# Minibinder variants against a YCII-related domain

The target is a YCII-related domain-containing protein from Actinomycetes.

Target sequence: MKYMLMIHANVEAMSEGLGWELADIRAMVNYMHQLNKELADSGELLDAQGLGNPEQSKKVQARPDGEPVITDGPFPEAKEVLAGYWLVDVADERRVVEIATRISVTPGPGGAPVNQPVQIHPIGEAPEV

Starting binder sequence: SSSVSSENFDKLSIKEQIVEILKIFVPDPEETIEDLGLDEYEDKELVKRLADVLYKKNSKNPMVAILIASLIARLMKMANQ

Predicted complex (target, then binder):
């Protein structure tokens, strides 16, 4: 069963980089490397991508009679922007919740869990019958 | 005398913070540090150049993208002071 797990950055919270010590930064990076390695080794990880700078995003909307409308940055009404995703193939929903929980408790400042919200969405599958 | 511990990240200068961040995110960071041009660019430009490196080098680490955004925002605040 395939799922997308998504994490979003809160636009207002992105400017609050205080409290991170170098050891905490290193611990977070190592935790995420280890988690991705475990998921790859188990065959559950299909893809994982951290997205680039949100300011480099664009929205393109077609128009009936002319050039498309191209808007820089996230949707103006958005308070959160997609920061990254995992694509996983797992046995059931219980397993994807377990993986999402491990992502959510990533160590943050002072080694404390960041408690990051993780959105889980099933990926549609074509009928095989 | 200076302490061995650089645990107090916020007490480092902008250039020192940039170097320590690169050491975490980039294996064998010496060439990347040299190419950044620490003595050639203003702090604001150095922060932009750091952002380009970090986002490109860590594309497979979804949670790290949030950390990168926070670090870049903090450094840009310092550069504007």

All structures and effects below are computed, so they are plausible predictions that no measurement has confirmed.

## Round 1: N8R+K60W+L71V

N8R+K60W+L71V is expected to make little difference against the starting design, which remains the reference. Binder K60 has a backbone hydrogen bond to target N36, whereas W60 lies against target H33. Shortening binder L71 loosens its contact with target I25, and binder V64 loses target V29. Binder position 8 only grazes target E21 either way. Gains and losses may cancel.

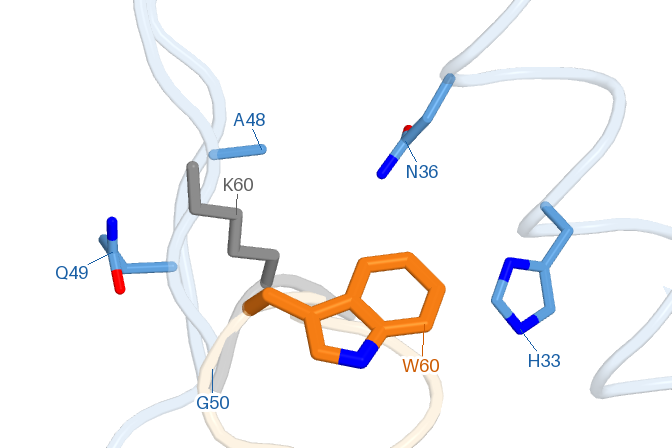
K60W, with the old side chain in gray, the new one in orange, and target H33, N36, A48, Q49 and G50 in blue. Only one of the repeated predictions is pictured each time, with dashes for its possible hydrogen bonds; a bond that most other predictions lack is treated as absent in the text.

## Round 2: F25R

F25R is expected to hurt and is dropped. F25, in the binder's first helix, covers I25 and V29 on a target helix, and arginine hardly reaches either. A charged group probably suits these nonpolar side chains poorly. Elsewhere, binder S59 loses its backbone hydrogen bond with target G50, although binder A65 picks up target A83.

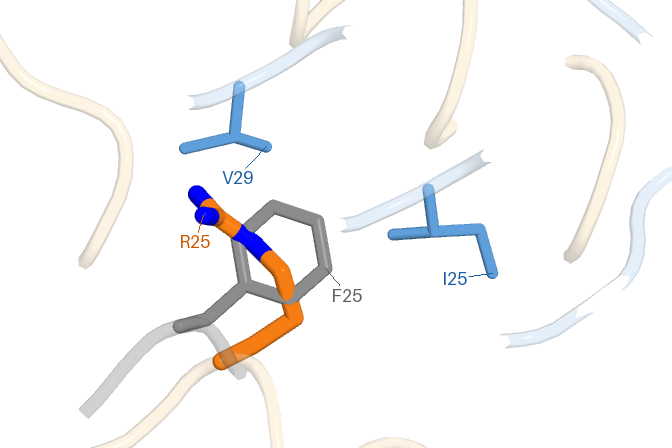
F25R beside target I25 and V29.

## Round 3: A69Y+S70N+R74K

No clear change is expected from A69Y+S70N+R74K, so the reference stands. All three mutations lie in the binder's fourth helix. Y69 reaches target M14 and P54, where alanine has no steady partner, and N70 takes over the contact with target L18 that K74 gives up. Binder I66 loses target A9. Contacts are redistributed without evident benefit.

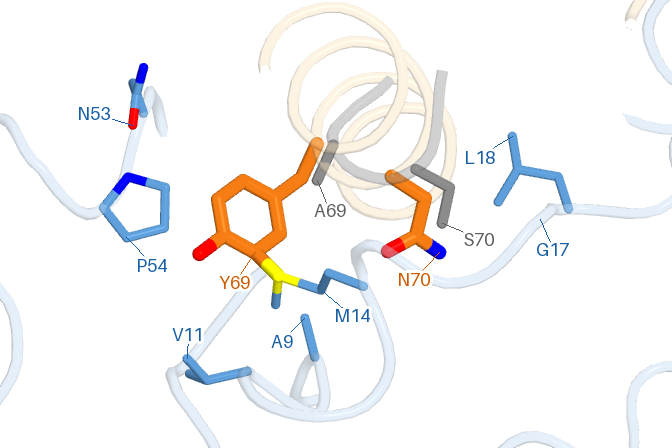
A69Y+S70N with target residues including M14, L18 and P54.

## Round 4: E7K+N61Y

E7K+N61Y is expected to be neutral and is not kept. In the binder loop before the fourth helix, N61 hydrogen bonds to target H33, while Y61 instead rests against target M32, H33 and N36. The broader packing may simply compensate for the lost bond. Binder position 7 stays at the fringe of target E21 despite its reversed charge.

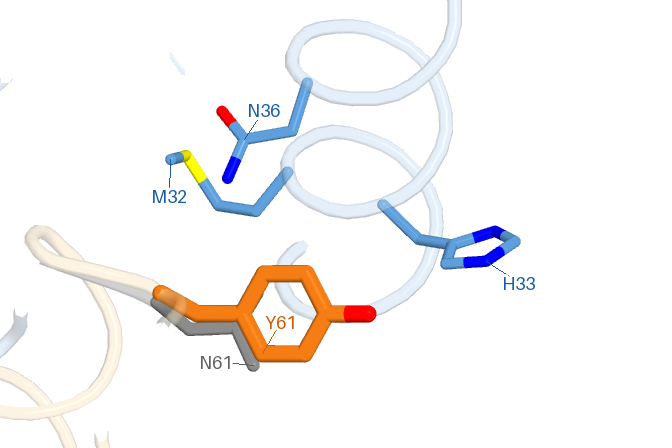
N61Y beside target M32, H33 and N36.

## Round 5: F25Y+M63L+L67F

Together, F25Y+M63L+L67F are expected to hurt, leaving the reference unchanged. Binder M63 sits in a largely nonpolar pocket formed by target I7, M28, M32, I103, T106 and Q116, and the shorter, branched leucine loses M28 and I103. Binder F67 exchanges target I25 for L18, while binder Y25 retains target I25 and V29. Poorer filling of the pocket is a plausible cause, but this round cannot separate the three mutations.

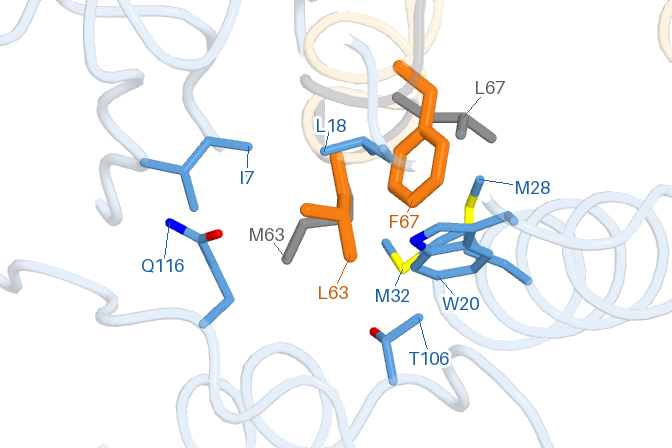
M63L+L67F with target I7, L18, W20, M28, M32, T106 and Q116.

## Round 6: E7Q+D10P+L12E

E7Q+D10P+L12E is expected neither to help nor to hurt, and is set aside. These positions lie in the binder's N-terminal loop. Q7 skims target E21 as glutamate does, P10 loses a marginal contact with target L18, and binder position 12 has no steady partner either way. There seems to be little here to disrupt.

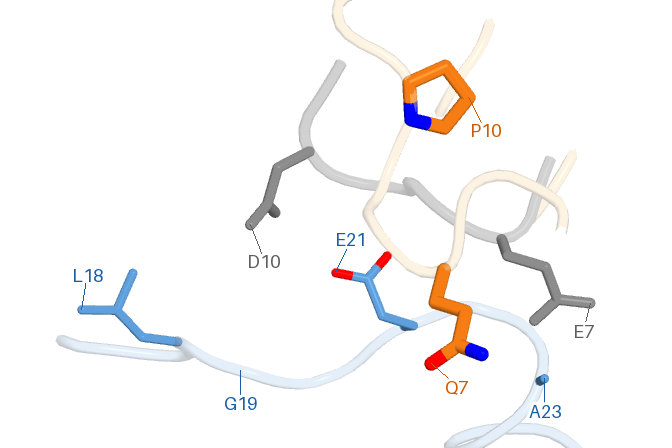
E7Q+D10P near target L18, G19, E21 and A23.

## Round 7: R74V+K77E

The expected effect of R74V+K77E is negligible, and the reference holds. Late in the binder's fourth helix, R74 rests on target L18, whereas valine only brushes target E16, G17 and L18. Binder E77 gives up a faint contact with target S15, and binder I66 loses target A9. These contacts appear to contribute little in this design.

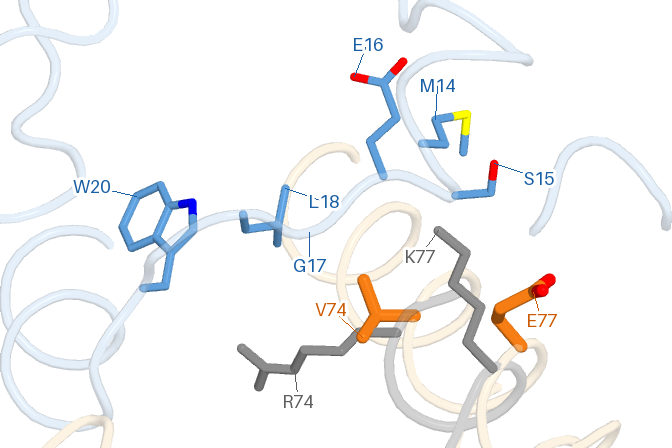
R74V+K77E near target M14, S15, E16, G17, L18 and W20.

## Round 8: F9R+N61L

F9R+N61L is expected to leave the design about level and is not carried forward. In the binder's N-terminal loop, arginine loses the contact that F9 makes with target L22. Binder L61 replaces the hydrogen bond to target H33 with packing against target M32 and H33, and binder P62 slips off target I7. As in round 4, the hydrogen bond from position 61 looks replaceable.

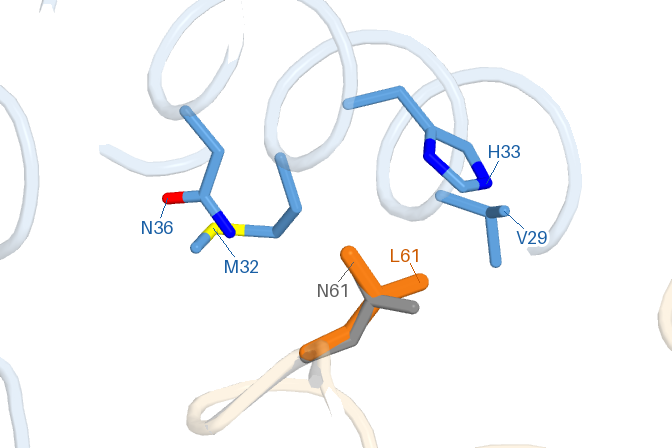
N61L beside target V29, M32, H33 and N36.

## Round 9: S6V+S59Q+P62T

S6V+S59Q+P62T is expected to hurt, so the reference stays. P62, at the start of the binder's fourth helix, nestles against the target's strands at I7, A48, Q49, G84, Y85 and W86. Threonine retains only A48, Q49 and W86 of these. Binder Q59 preserves the backbone bond with target G50, and binder V6 gains packing against target L22. Losing the compact proline ring is therefore the likeliest cause, though it is not tested alone.

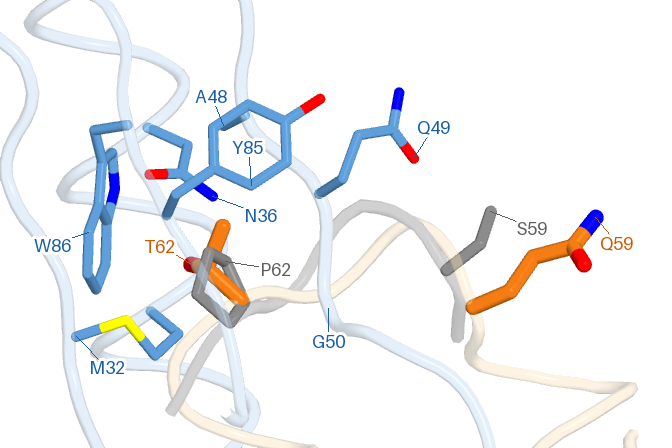
S59Q+P62T with target residues including A48, Q49, G50, Y85 and W86.

## Round 10: F9M

F9M is expected to help, and this variant becomes the reference. Binder M9 keeps the contact with target L22 and adds both packing and a backbone hydrogen bond with target E21. Nearby, binder E7 gains a hydrogen bond to the backbone of target A23 and a salt bridge with target R26. The flexible methionine may let the whole loop settle closer, outweighing binder V64's loss of target V29.

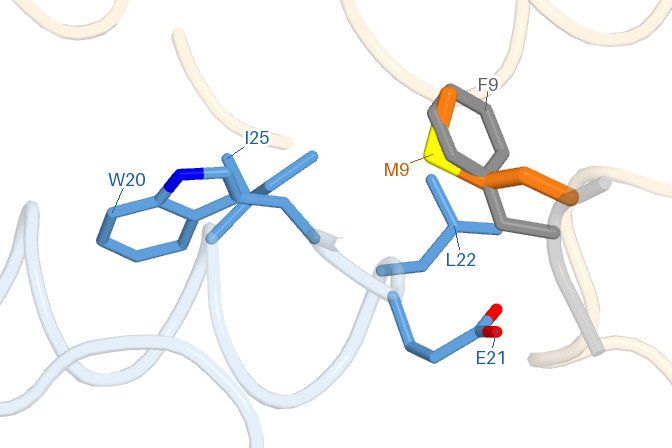
F9M beside target W20, E21, L22 and I25.

## Round 11: L12D+M63I+L67G

L12D+M63I+L67G is expected to hurt badly and is discarded. Binder I63 loses target M28, W86, I103 and Q116, while G67 has no side chain to cover target W20, I25 and M28. Glycine also tends to destabilize helices. In the binder's loop, D12 has no steady target contact, and the new polar bonds of E7 and M9 disappear. Weakening two adjacent hydrophobic anchors probably matters most, but the individual shares are unknown.

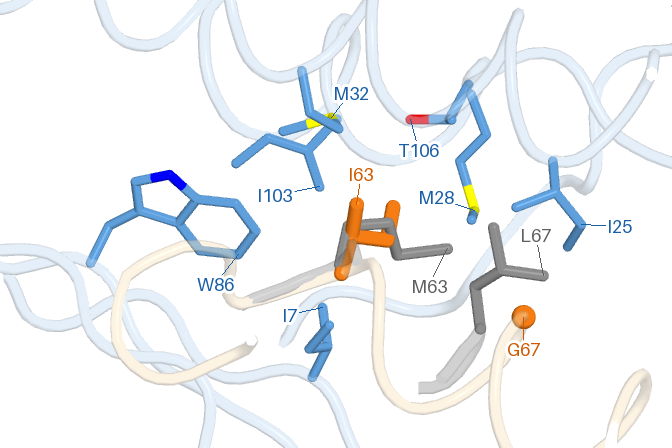
M63I+L67G with target I7, I25, M28, M32, W86, I103 and T106.

## Round 12: L67F

On its own, L67F is expected to hurt severely, so leucine stays. The ring meets the same target residues, W20, I25 and M28, but binder M63 loses target M28 and binder L71 loses target I25. A few contacts gained elsewhere do not compensate. The bulkier side chain probably disturbs how the helix sits, suggesting that shape matters here as well as hydrophobicity. It may also have contributed to the result of round 5.

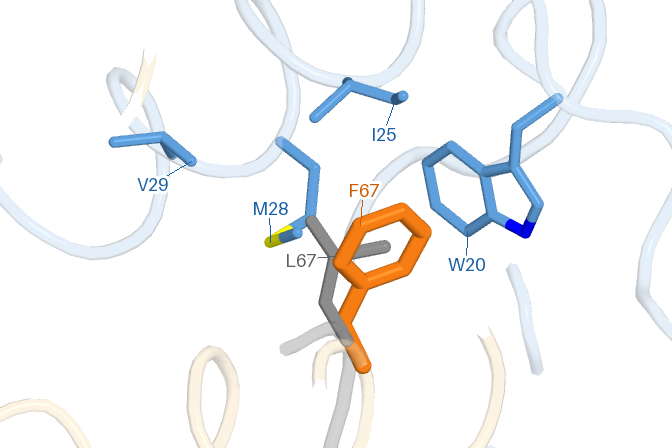
L67F beside target W20, I25, M28 and V29.

## Round 13: V64L+S70I

The pair V64L+S70I is expected to help, and both mutations enter the reference. In the binder's fourth helix, V64 at this stage rests only on target M32, whereas the longer leucine spans target M28, V29 and M32. Binder I70 packs against target M14, which serine only grazes, and binder I24 gains target V29. Covering more nonpolar surface likely explains the gain, though neither mutation can be credited alone.

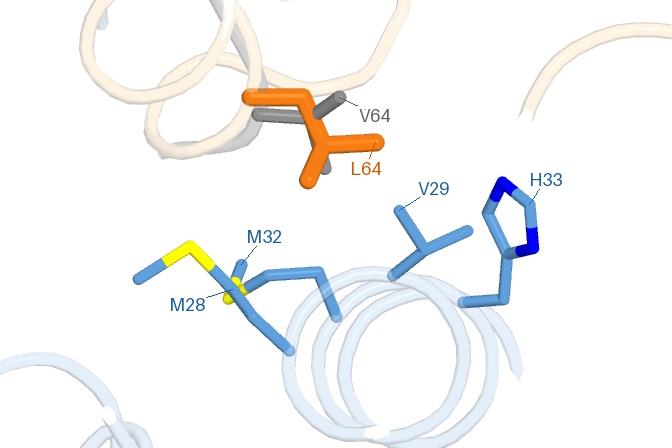
V64L beside target M28, V29, M32 and H33.

## Round 14: D10S+F25M+Y55M

D10S+F25M+Y55M is expected to help and gives the new reference. Binder M25 preserves nonpolar contact with target I25 and V29, unlike the arginine of round 2. M55, in the binder's third helix, meets target G52 more loosely than tyrosine, and binder position 10 stays off the interface. Elsewhere, binder R74 gains packing and a hydrogen bond at the backbone of target G17, while binder L64 loses target M32. Contacts at the mutated positions do not explain the improvement.

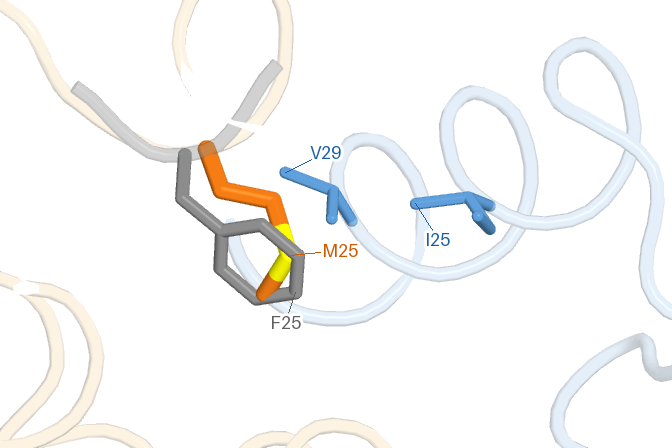
F25M beside target I25 and V29.

## Round 15: P62D+I70S+L71Y

P62D+I70S+L71Y is expected to hurt greatly and is not adopted. Binder D62 loses target I7 and A48 and brings a charge to a mostly nonpolar site, where shedding water is probably costly. Binder S70 meets target L18, and binder Y71 keeps target I25. Binder M63 also loses target W86, and binder R74 loses its bond to target G17. As in round 9, suspicion falls on replacing proline, but other mutations accompany it.

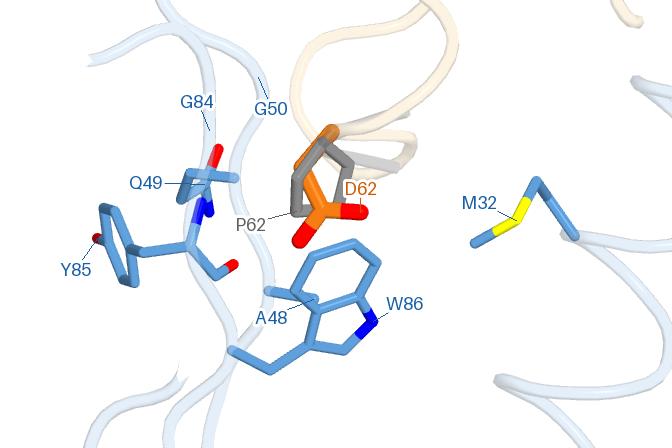
P62D with target residues including A48, Q49, G84, Y85 and W86.

## Round 16: I66V

Little change is expected from I66V, and the reference keeps isoleucine. In the binder's fourth helix, I66 lies against I7 and A83 on the target's strands. Valine, one carbon smaller, only just reaches them. Close packing here seems less important than at the neighboring binder position 67.

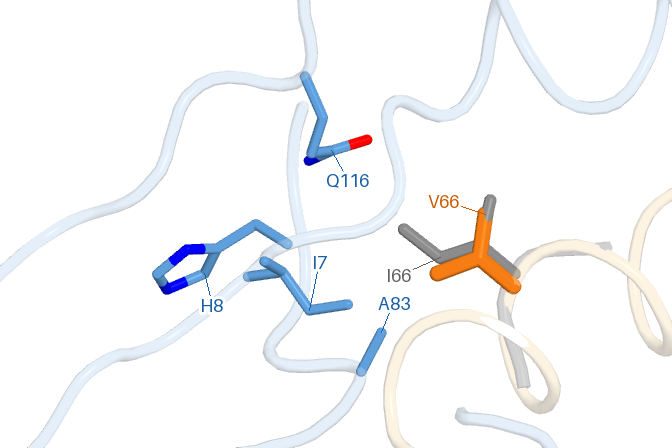
I66V near target I7, H8, A83 and Q116.

## Round 17: M55N+S59F+M63A

The combination M55N+S59F+M63A is expected to hurt and is left behind. Binder A63 retains only target M32 and W86, losing target I7, M28, I103, T106 and Q116. Binder P62 also loses target I7. Binder F59 keeps the backbone bond with target G50 and adds target Q49, while binder N55 remains peripheral. The vacated pocket is the probable cause, consistent with the other replacements of M63, although none isolates it.

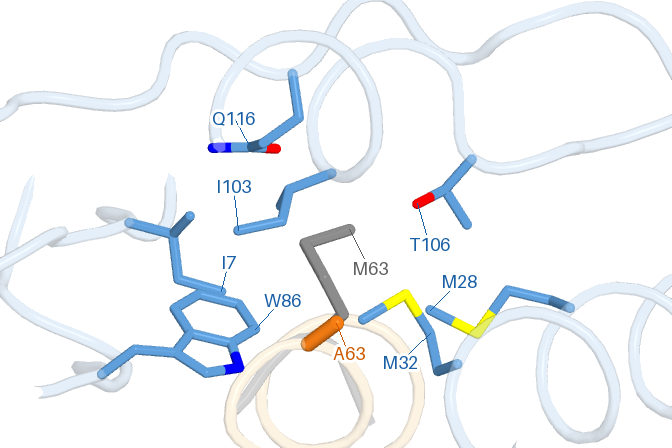
M63A with target I7, M28, M32, W86, I103, T106 and Q116.

## Round 18: I21L

I21L is expected to have no appreciable effect, and the reference is retained. In the binder's first helix, leucine makes fuller contact with target I25 than isoleucine does. Several other binder side chains already surround that residue, so another may add little.

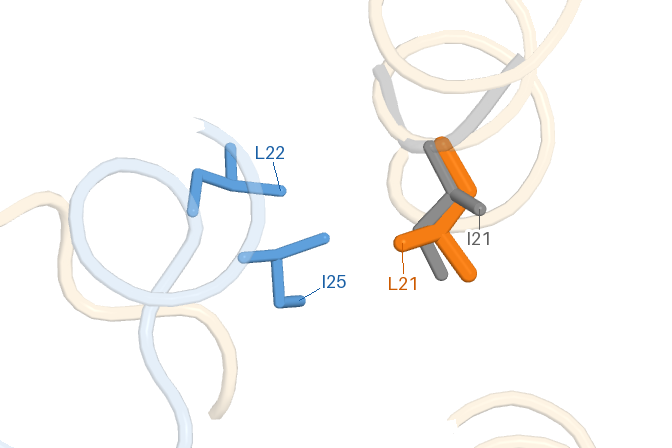
I21L beside target L22 and I25.

## The best design

The best design is the reference from round 14, carrying F9M+D10S+F25M+Y55M+V64L+S70I. It is predicted to be far better than the start, and its interface is modelled with confidence.

Final binder sequence: SSSVSSENMSKLSIKEQIVEILKIMVPDPEETIEDLGLDEYEDKELVKRLADVLMKKNSKNPMLAILIAILIARLMKMANQ

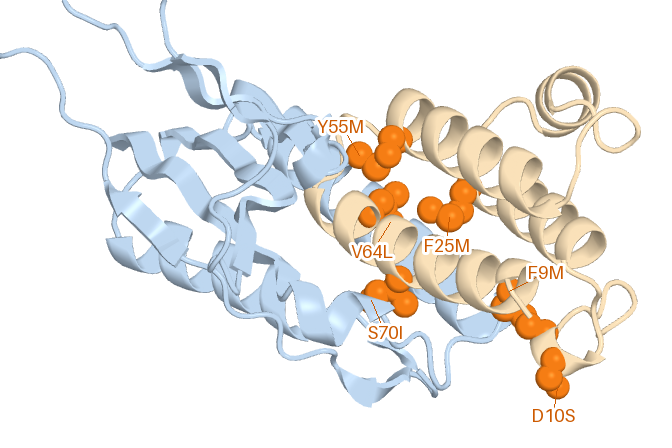
The whole final complex, with the target in pale blue, the binder in pale orange and the side chains that differ from the start as orange spheres.

## What this target wants from a binder

The predictions favor a closely fitted hydrophobic face on the binder's fourth helix. That means proline at 62 against the target's strands, a long, unbranched methionine at 63 reaching target M28 and I103, and leucine at 67 against target W20, I25 and M28. Of these three, only position 67 is tested alone. Larger aliphatic residues at binder positions 64 and 70 are favored as a pair.

Around this core, the predictions favor methionine at binder position 9 beside target E21 and L22, and a nonpolar residue at binder position 25 over target I25 and V29. The backbone bond from binder position 59 to target G50 survives with quite different side chains, and binder positions 21, 61 and 66 appear to tolerate the substitutions tried.

The predictions argue against arginine at binder position 25 and phenylalanine at 67. Less directly, they disfavor polar or charged replacements for binder P62, shorter or branched side chains at 63, and glycine at 67. Extra contacts at the rim often bring no expected gain, so preserving the fit of the core comes first.